Mutating a minibinder against an HK97 gp10 family phage protein

The target was an HK97 gp10 family phage protein from Eubacterium, or possibly one domain of it.

Target sequence: MATCKMYAGEDFALMLSKLDTNADMIAKKAIYEGAGILADEINKNLKRVLSDDATGEMAKSFGIAPIKNNYEGWDTKLGFEGYDSKGTPNQLKARVLESGKHNQPKRPFVRPSINKKKKEVVQVMDETINEEIKKLDK

Starting binder sequence: GYYSLVTLRYRRLFKSDEEPDEDEFLTDKQKKKLKKLKKKAKNKEQKEIVNRLLEKLKDIGGIVIIEDADGNEVLSEPIGVDSILDFAESLLN

Structure prediction before any mutation:
Amino acid sequence: MATCKMYAGEDFALMLSKLDTNADMIAKKAIYEGAGILADEINKNLKRVLSDDATGEMAKSFGIAPIKNNYEGWDTKLGFEGYDSKGTPNQLKARVLESGKHNQPKRPFVRPSINKKKKEVVQVMDETINEEIKKLDK
Amino acid sequence: GYYSLVTLRYRRLFKSDEEPDEDEFLTDKQKKKLKKLKKKAKNKEQKEIVNRLLEKLKDIGGIVIIEDADGNEVLSEPIGVDSILDFAESLLN
């Protein structure tokens, strides 16, 4: 039922109101999609630089943190949790691989992943946000 | 400390007491579209739509930020405004 004819200004104000109502869901969806792009590439490159059975423990500890929403915006972190079977923190192992140390040359897997995928992350997030906004028009 | 190698953030644009620089939150393509919308708006209602758009762009969009393990911003890009620009354009037609 057409309850009343809406002026274009009222249509725009309604869209802005729907966006405010759905902003958290839209942002979280976009971040998860972008984080997935990074996570897949980081995990792929991790497996390439780790060529033995210990790779399985480290790869399993890699993940995406829960998305946080605060005053400044939404964020997540990608990284490693826990310890390997020898009690060594997986995060430390990742840092040593990436940056190297005294007697171990670096074998970067994070920086190349970011460089390779950063434009795709932006594109996927932008597409996700815009697709969700278009859904609000109906 | 931090147990992260990468932070992916979608930052809200600007605090209300700071004037945003269009270069910080609009691409060249989006700037051109905004300029076109300003030029296309002729009647009072259409100008009101453009004014609301200008006031709300910082609230609608955001900046994708990728930070490395050292906290360096390795990417900072504005996103999320294309659909709102398109919707405003459709209302001016």
């Amino acid at each position: 039922m057409a309850t009343c004819k809406m002026y274009a200004g009222e249509d725009f104000a309604l869209m802005l109101s729907k966006l405010d109502t759905n902003a958290d869901m839209i942002a979280k969806k976009a971040i998860y999609e972008g984080a997935g792009i990074l996570a897949d590439e980081i995990n792929k490159n991790l497996k390439r630089v780790l060529s033995d059975d210990a790779t399985g423990e480290m790869a399993k500890s890699f993940g995406i943190a829960p998305i946080k929403n605060n005053y400044e915006g939404w964020d997540t972190k990608l990284g490693f949790e826990g310890y390997d079977s020898k009690g060594t923190p997986n995060q430390l192992k990742a840092r040593v691989l990436e940056s190297g140390k005294h007697n171990q040359p670096k074998r970067p897997f994070v920086r190349p992943s970011i460089n390779k995928k950063k434009k795709e992350v932006v594109q996927v997030m932008d597409e996700t946000i815009n697709e969700e906004i278009k859904k609000l028009d109906k | 400390g931090y147990y992260s190698l990468v932070t992916l953030r979608y930052r809200r644009l600007f605090k209300s007491d700071e004037e945003p620089d269009e270069d910080e939150f609009l691409t060249d393509k989006q700037k051109k579209k905004l300029k076109k919308l300003k030029k296309k708006a002729k009647n009072k209602e259409q100008k009101e739509i453009v004014n609301r758009l200008l006031e709300k762009l910082k609230d609608i969009g955001g900046i994708v930020i990728i930070e490395d393990a050292d906290g360096n911003e390795v990417l900072s890009e504005p996103i999320g405004v294309d659909s709102i620009l398109d919707f405003a354009e459709s209302l001016l037609n």

All structures and effects on binding described here were computed, not measured.

1. Arg52Gln + Leu75His left predicted binding unchanged, so the starting binder remained the incumbent, the best design so far. On the binder's second helix, Gln52 still lay against target Phe12 and also reached Leu16. On its third strand, the more polar His75 kept target Lys118 but lost Val122.

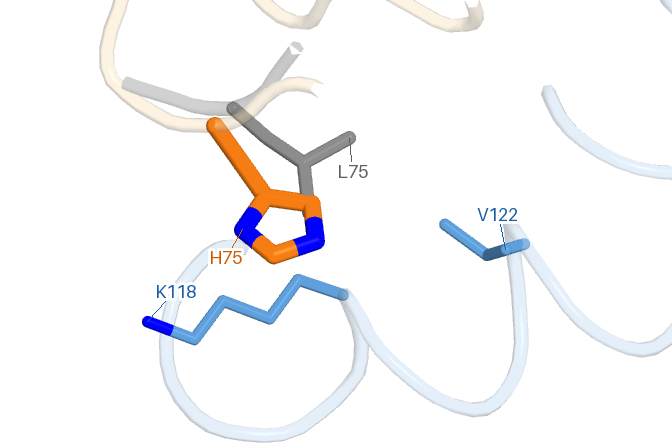
Leu75His beside target Lys118 and Val122, with the old side chain gray, the new one orange and target residues blue. Each close-up shows one of several predicted models, with close polar atoms joined by dashes; a bond that most other predictions lack is treated as absent in the text.

2. With Arg9His + Ile79Leu, predicted binding was again unchanged. His9, in the first strand, rested on target Asp75 as arginine had. Leu79, in the third, covered target Met125, Asp126 and Ile129 just as its isomer had, suggesting that either shape suited this helical surface.

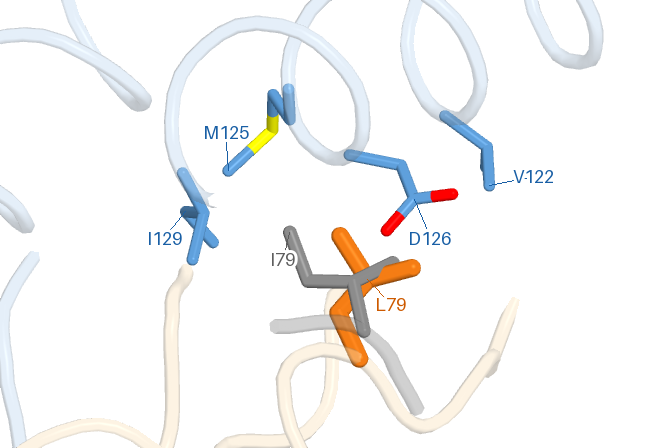
Ile79Leu with target Val122, Met125, Asp126 and Ile129.

3. Tyr3Glu + Val6Trp was expected to bind about as well as the incumbent. Loop residue Tyr3 had only grazed the target, and Glu3 made no lasting contact. Trp6 extended beyond target Ile114 to Ala35, Leu38, Ile42 and Val110, but lost valine's backbone hydrogen bond to Leu78. The added hydrophobic contact may have been offset by poorer strand pairing.

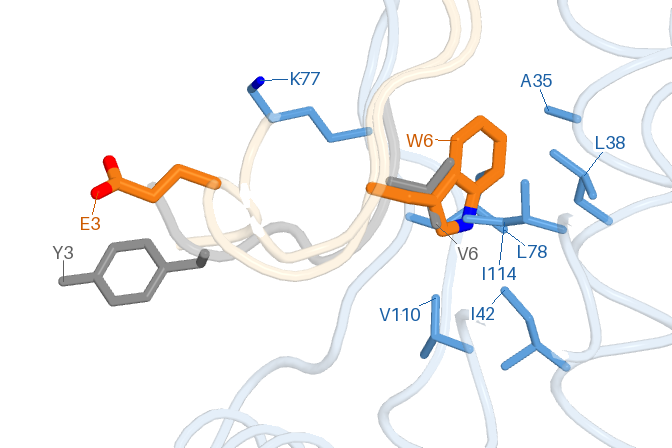
Val6Trp and Tyr3Glu with target Ala35, Leu38, Ile42, Leu78, Val110 and Ile114.

4. Leu8Phe + Glu77Ile was predicted to bind more weakly and was discarded. Phe8 occupied leucine's site among target Ile31, Gly34, Ala35, Val121 and Met125, while Ile77 kept glutamate's contact with target Val122. Binder Thr7 and Arg12 lost hydrogen bonds to target Lys77 and Asn69, respectively. The larger ring may have displaced the first strand, although its effect was not isolated.

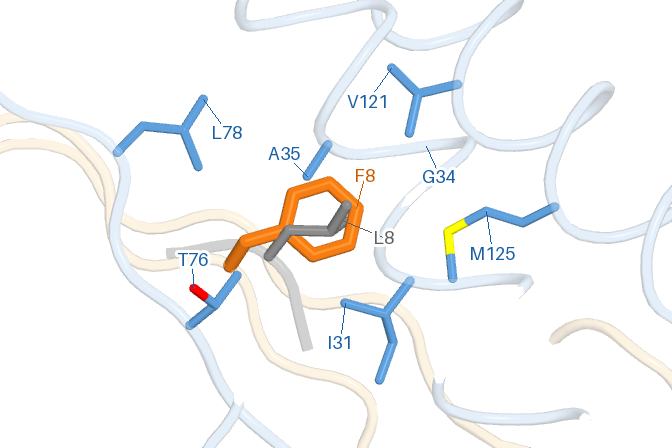
Leu8Phe among target Ile31, Gly34, Ala35, Val121 and Met125.

5. Val64Ile + Leu75Met reduced predicted binding and was set aside. Ile64, in the second strand, still met target Val122 and Met125, and Met75 still met target Lys118 and Val122. These preserved contacts did not explain the decline, though binder Ile66 lost target Val121, perhaps because the sheet was slightly crowded.

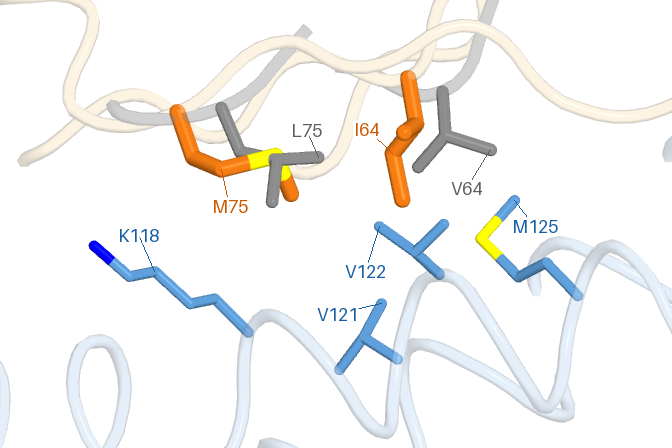
Val64Ile and Leu75Met facing target Lys118, Val121, Val122 and Met125.

6. Glu45Met + Ser83Gln made no appreciable difference to predicted binding. Met45 gave up glutamate's hydrogen bonds to the backbone of target Ala8 and Gly9. In the third helix, Gln83 replaced serine's hydrogen bonds to target Asn130 with one to Asp126 and lost touch with Ile133. The original polar contacts thus appeared replaceable.

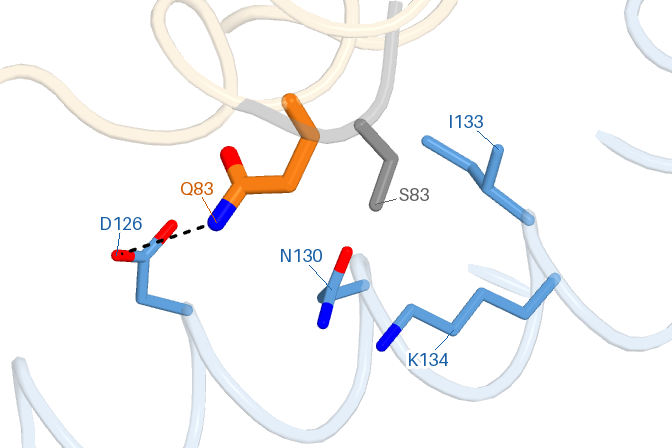
Ser83Gln near target Asp126, Asn130 and Ile133.

7. For Arg9His + Asp82Thr, predicted binding stayed level. His9 again lay against target Asp75. Thr82 removed a negative charge near target Asp126 and formed a backbone hydrogen bond to Asn130. However, binder Gly80 lost its bond to target Asp126, which may have cancelled any relief from repulsion.

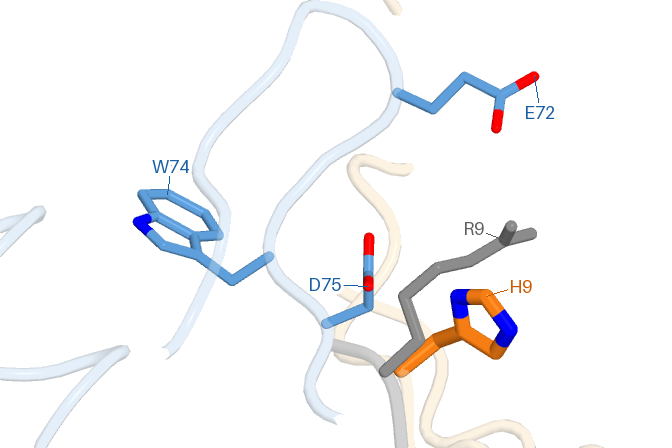
Arg9His beside target Glu72, Trp74 and Asp75.

8. Leu5Ile + Arg9Tyr was expected to be neither a stronger nor a weaker binder. In the first strand, Ile5 retained the backbone bond to target Leu78 and the contacts with Phe80 and Val110, adding Ile42 and Phe62. Tyr9 took arginine's place against target Asp75, so a positive charge seemed unnecessary there. The incumbent stayed.

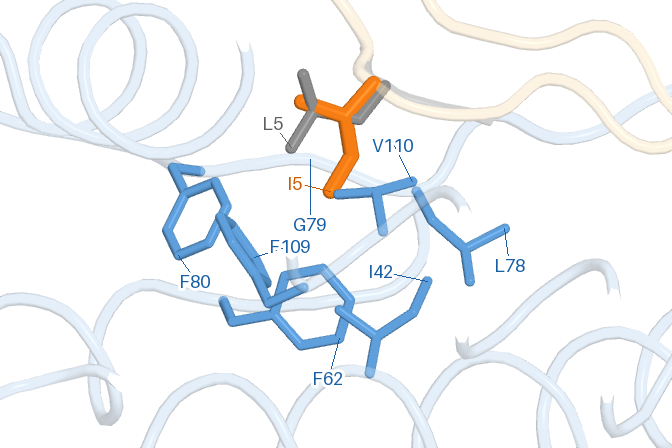
Leu5Ile among target Ile42, Phe62, Leu78, Phe80 and Val110.

9. Tyr3Lys + Glu45Arg left predicted binding where it was. Lys3 gained a hydrogen bond to target Gln91, though through its backbone. Arg45 kept a bond to the backbone of target Gly9 but lost Ala8. The charge reversal was probably tolerated because these partners were uncharged.

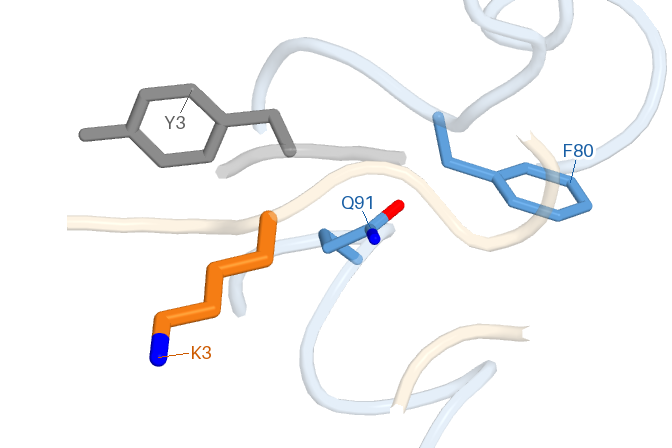
Tyr3Lys near target Phe80 and Gln91.

10. Predicted binding was unchanged by Leu5Phe + Gly80Leu. Phe5 preserved leucine's contacts and spread to target Gln91, Ala94 and Arg95. In the loop before the third helix, Leu80 lost glycine's backbone bond to target Asp126 and only brushed the surface. The gain and loss may have balanced.

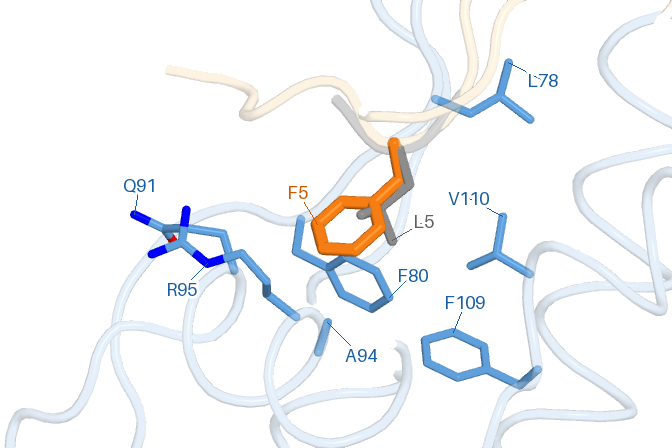
Leu5Phe with target Leu78, Phe80, Gln91, Ala94, Arg95 and Val110.

11. Ile60Gln + Leu75Phe was predicted to bind about as tightly as the incumbent. Gln60, in the second helix, largely gave up isoleucine's hydrophobic contact with target Leu19. Phe75 lay against target Lys118 and Val122 as leucine had, its larger ring finding no new partner.

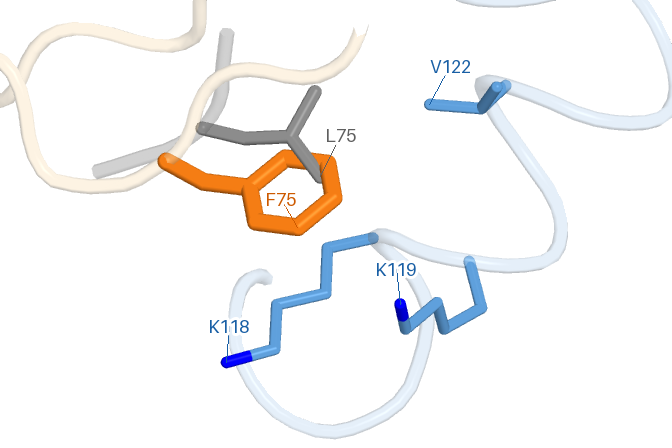
Leu75Phe against target Lys118, Lys119 and Val122.

12. Lys44Gly + Glu45Asp neither improved nor impaired predicted binding. Position 44, in the second helix, made no lasting target contact with either residue. The shorter Asp45 lost the hydrogen bonds to target Ala8 and Gly9 and only skimmed Tyr7, again suggesting that those bonds contributed little.

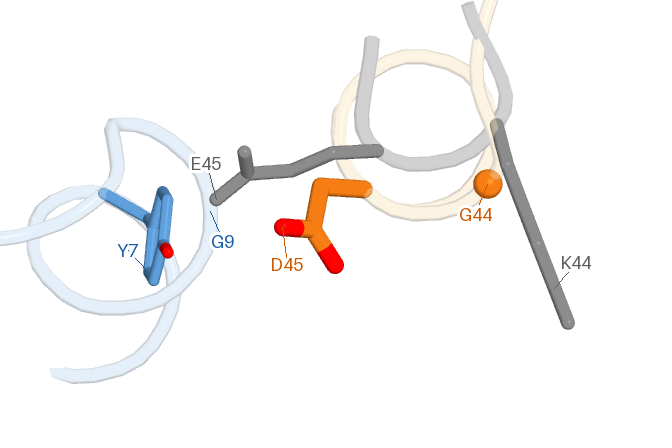
Glu45Asp and Lys44Gly near target Tyr7 and Gly9, with the old binder laid onto the new pose.

13. Arg12Tyr + Ile84Met also left predicted binding unchanged. In the loop after the first strand, Tyr12 exchanged arginine's hydrogen bonds to target Asn69, Asn70 and Tyr71 for bonds to Asp24 and Trp74, while retaining the backbone pairing with Glu72. One polar network apparently substituted for another. Met84 kept isoleucine's contacts with target Leu19 and Ile133.

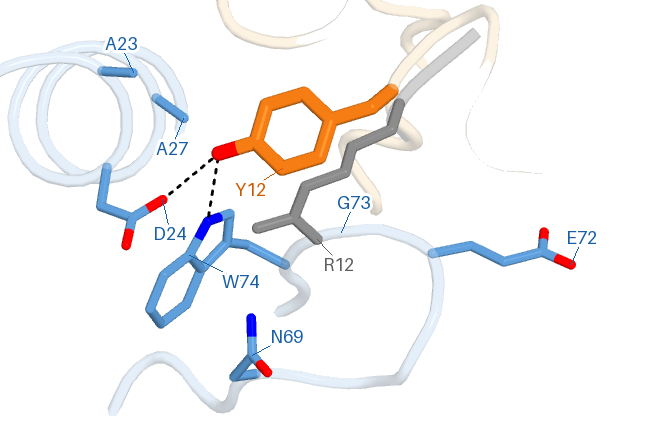
Arg12Tyr with target Asp24, Ala27, Asn69, Glu72, Gly73 and Trp74.

14. Leu5Gln + Asp82Val was expected to be a comparable binder. Though polar, Gln5 maintained the backbone bond to target Leu78 and the contacts with Phe80 and Val110, adding Gly79 and Gln91. Like threonine before it, Val82 removed the charge near target Asp126 and bonded to Asn130 through its backbone, while binder Gly80 lost its hydrogen bond.

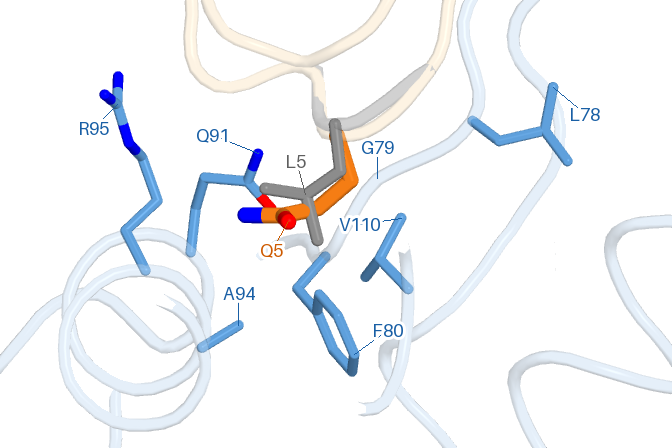
Leu5Gln with target Leu78, Gly79, Phe80, Gln91 and Val110.

15. Leu5Ile + Leu91Trp was predicted to bind more tightly and became the incumbent. Ile5 again added target Ile42 and Phe62 to leucine's contacts. In the third helix, Leu91 had touched target Ala8 and Phe12, whereas Trp91 lay across Asp11, Phe12 and Met15. Its broad ring plausibly covered this helical face better. Since Ile5 had brought no gain alongside Tyr9, tryptophan was the likelier contributor, but it was never tested alone.

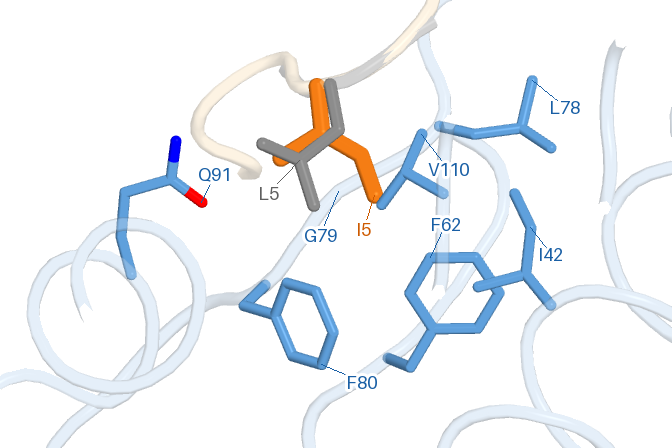
Leu5Ile with target Ile42, Phe62, Leu78, Phe80 and Val110.

16. Glu45Lys + Ile84Leu was expected to be a weaker binder than the new incumbent and was dropped. Glu45 no longer had a lasting target contact, whereas Lys45 touched target Ala8. Leu84, like isoleucine in this incumbent, only grazed target Ile133. Binder Ser4 lost a backbone bond to target Gln91, but the contacts offered no clear explanation.

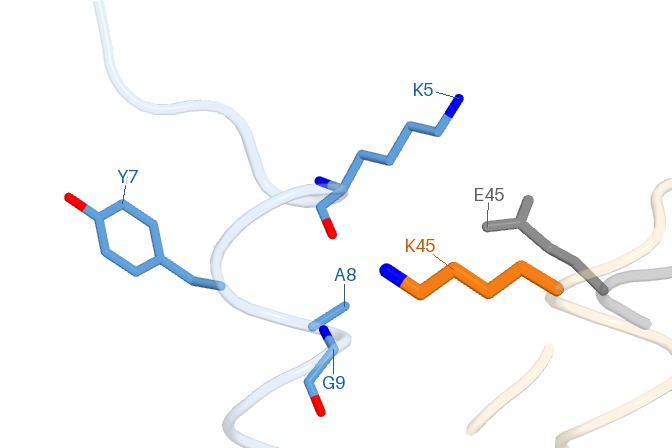
Glu45Lys near target Lys5, Tyr7, Ala8 and Gly9.

17. Val64Met + Ser83Asp was predicted to impair binding severely and was rejected. Asp83 lost serine's hydrogen bond to target Asn130 and placed a negative charge near Asp126. Met64 added target Val121 to valine's contacts, while binder Leu75 lost target Val122. Charge repulsion, which the tolerated Gln83 had avoided, and crowding at position 64 were both plausible causes.

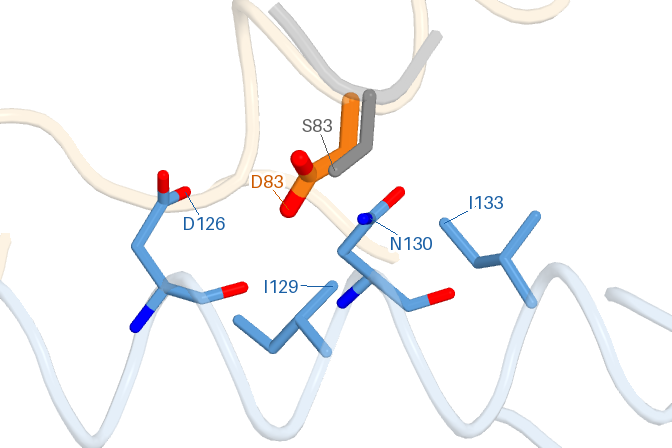
Ser83Asp near target Asp126, Ile129, Asn130 and Ile133.

18. With Val64Ile + Trp91Leu, predicted binding was greatly reduced, and the incumbent stood. Leu91 retained target Phe12 but surrendered Asp11 and Met15, while Ile64 kept valine's partners, target Val122 and Met125. The result supported a role for tryptophan, yet every design that enlarged Val64 had also fared worse, so the loss could not be assigned to either mutation.

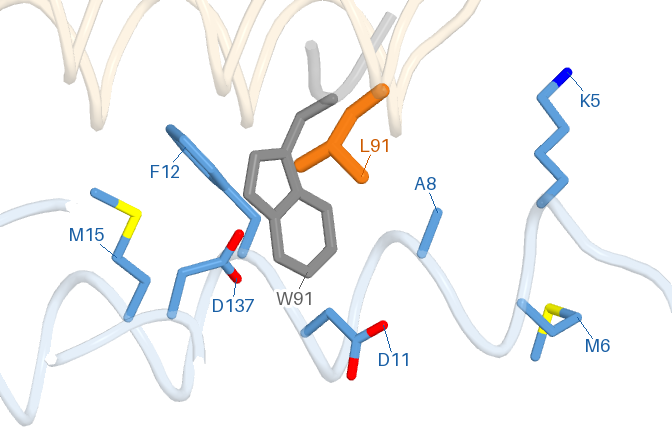
Trp91Leu with target Asp11, Phe12, Met15 and Asp137.

19. Lys44Pro + Phe87Thr improved predicted binding and replaced the incumbent. Pro44, like lysine, had no lasting target contact. In the third helix, Phe87 had pressed against target Met15, Leu19, Ile133 and Asp137, whereas the smaller Thr87 made only glancing contact. The contacts did not readily explain the gain. Threonine may have made room for binder Trp91, which now formed a hydrogen bond to target Asp137, or proline may have altered the second helix.

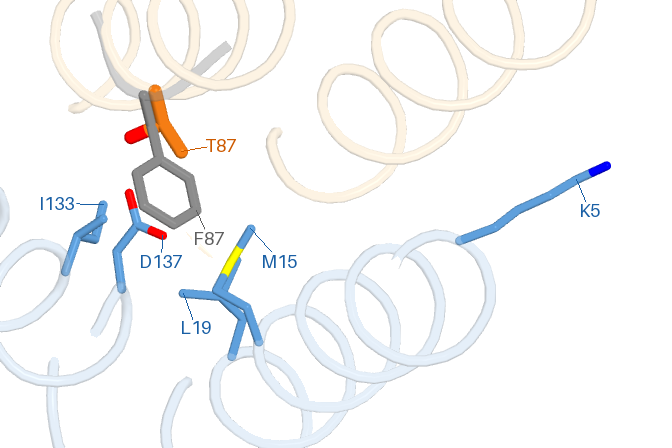
Phe87Thr with target Met15, Leu19, Ile133 and Asp137.

The best design overall carried Leu5Ile + Lys44Pro + Phe87Thr + Leu91Trp. It was predicted to bind far more tightly than the starting binder, and its interface was modelled with confidence.

Final binder sequence: GYYSIVTLRYRRLFKSDEEPDEDEFLTDKQKKKLKKLKKKAKNPEQKEIVNRLLEKLKDIGGIVIIEDADGNEVLSEPIGVDSILDTAESWLN

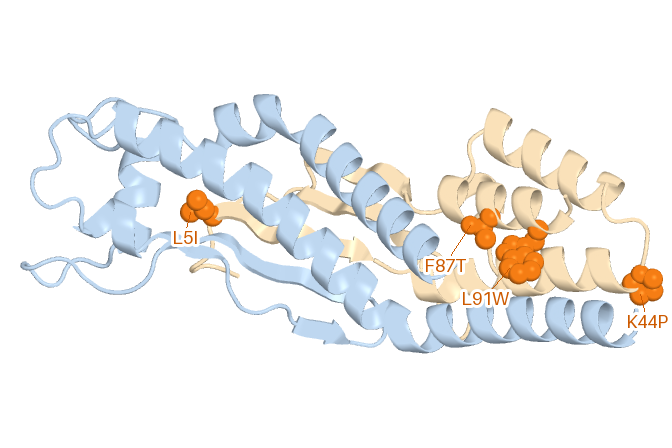
The final complex, with the target pale blue, the binder pale orange and side chains that differ from the start as orange spheres.

The predictions favored a binder whose first strand and following loop paired with the backbone of target Leu78, Thr76, Trp74 and Glu72. Hydrophobic side chains accompanied this pairing: binder Ile5 against target Phe62 and Phe80, Val6 against target Ile114, Leu8 between target Ile31 and Met125, and Tyr10 against target Trp74 and Ile129. Binder Val64, Ile66 and Ile79 supplied aliphatic cover for the target helix from Ile114 to Ile129. Binder positions 5, 9 and 12 accepted varied side chains.

Around target Phe12 and Met15, the predictions favored binder Ile49 and Leu53, with a large aromatic residue at 91 and a small residue at 87, the latter introduced together with Pro44. Binder position 83 appeared best kept polar and uncharged beside target Asn130. Changes to avoid were a larger residue at 64, phenylalanine at 8 and aspartate at 83 near target Asp126, with similar caution for the unexplained Glu45Lys + Ile84Leu pair. Each preference was inferred from paired mutations, and extra contacts alone did not reliably improve predicted binding.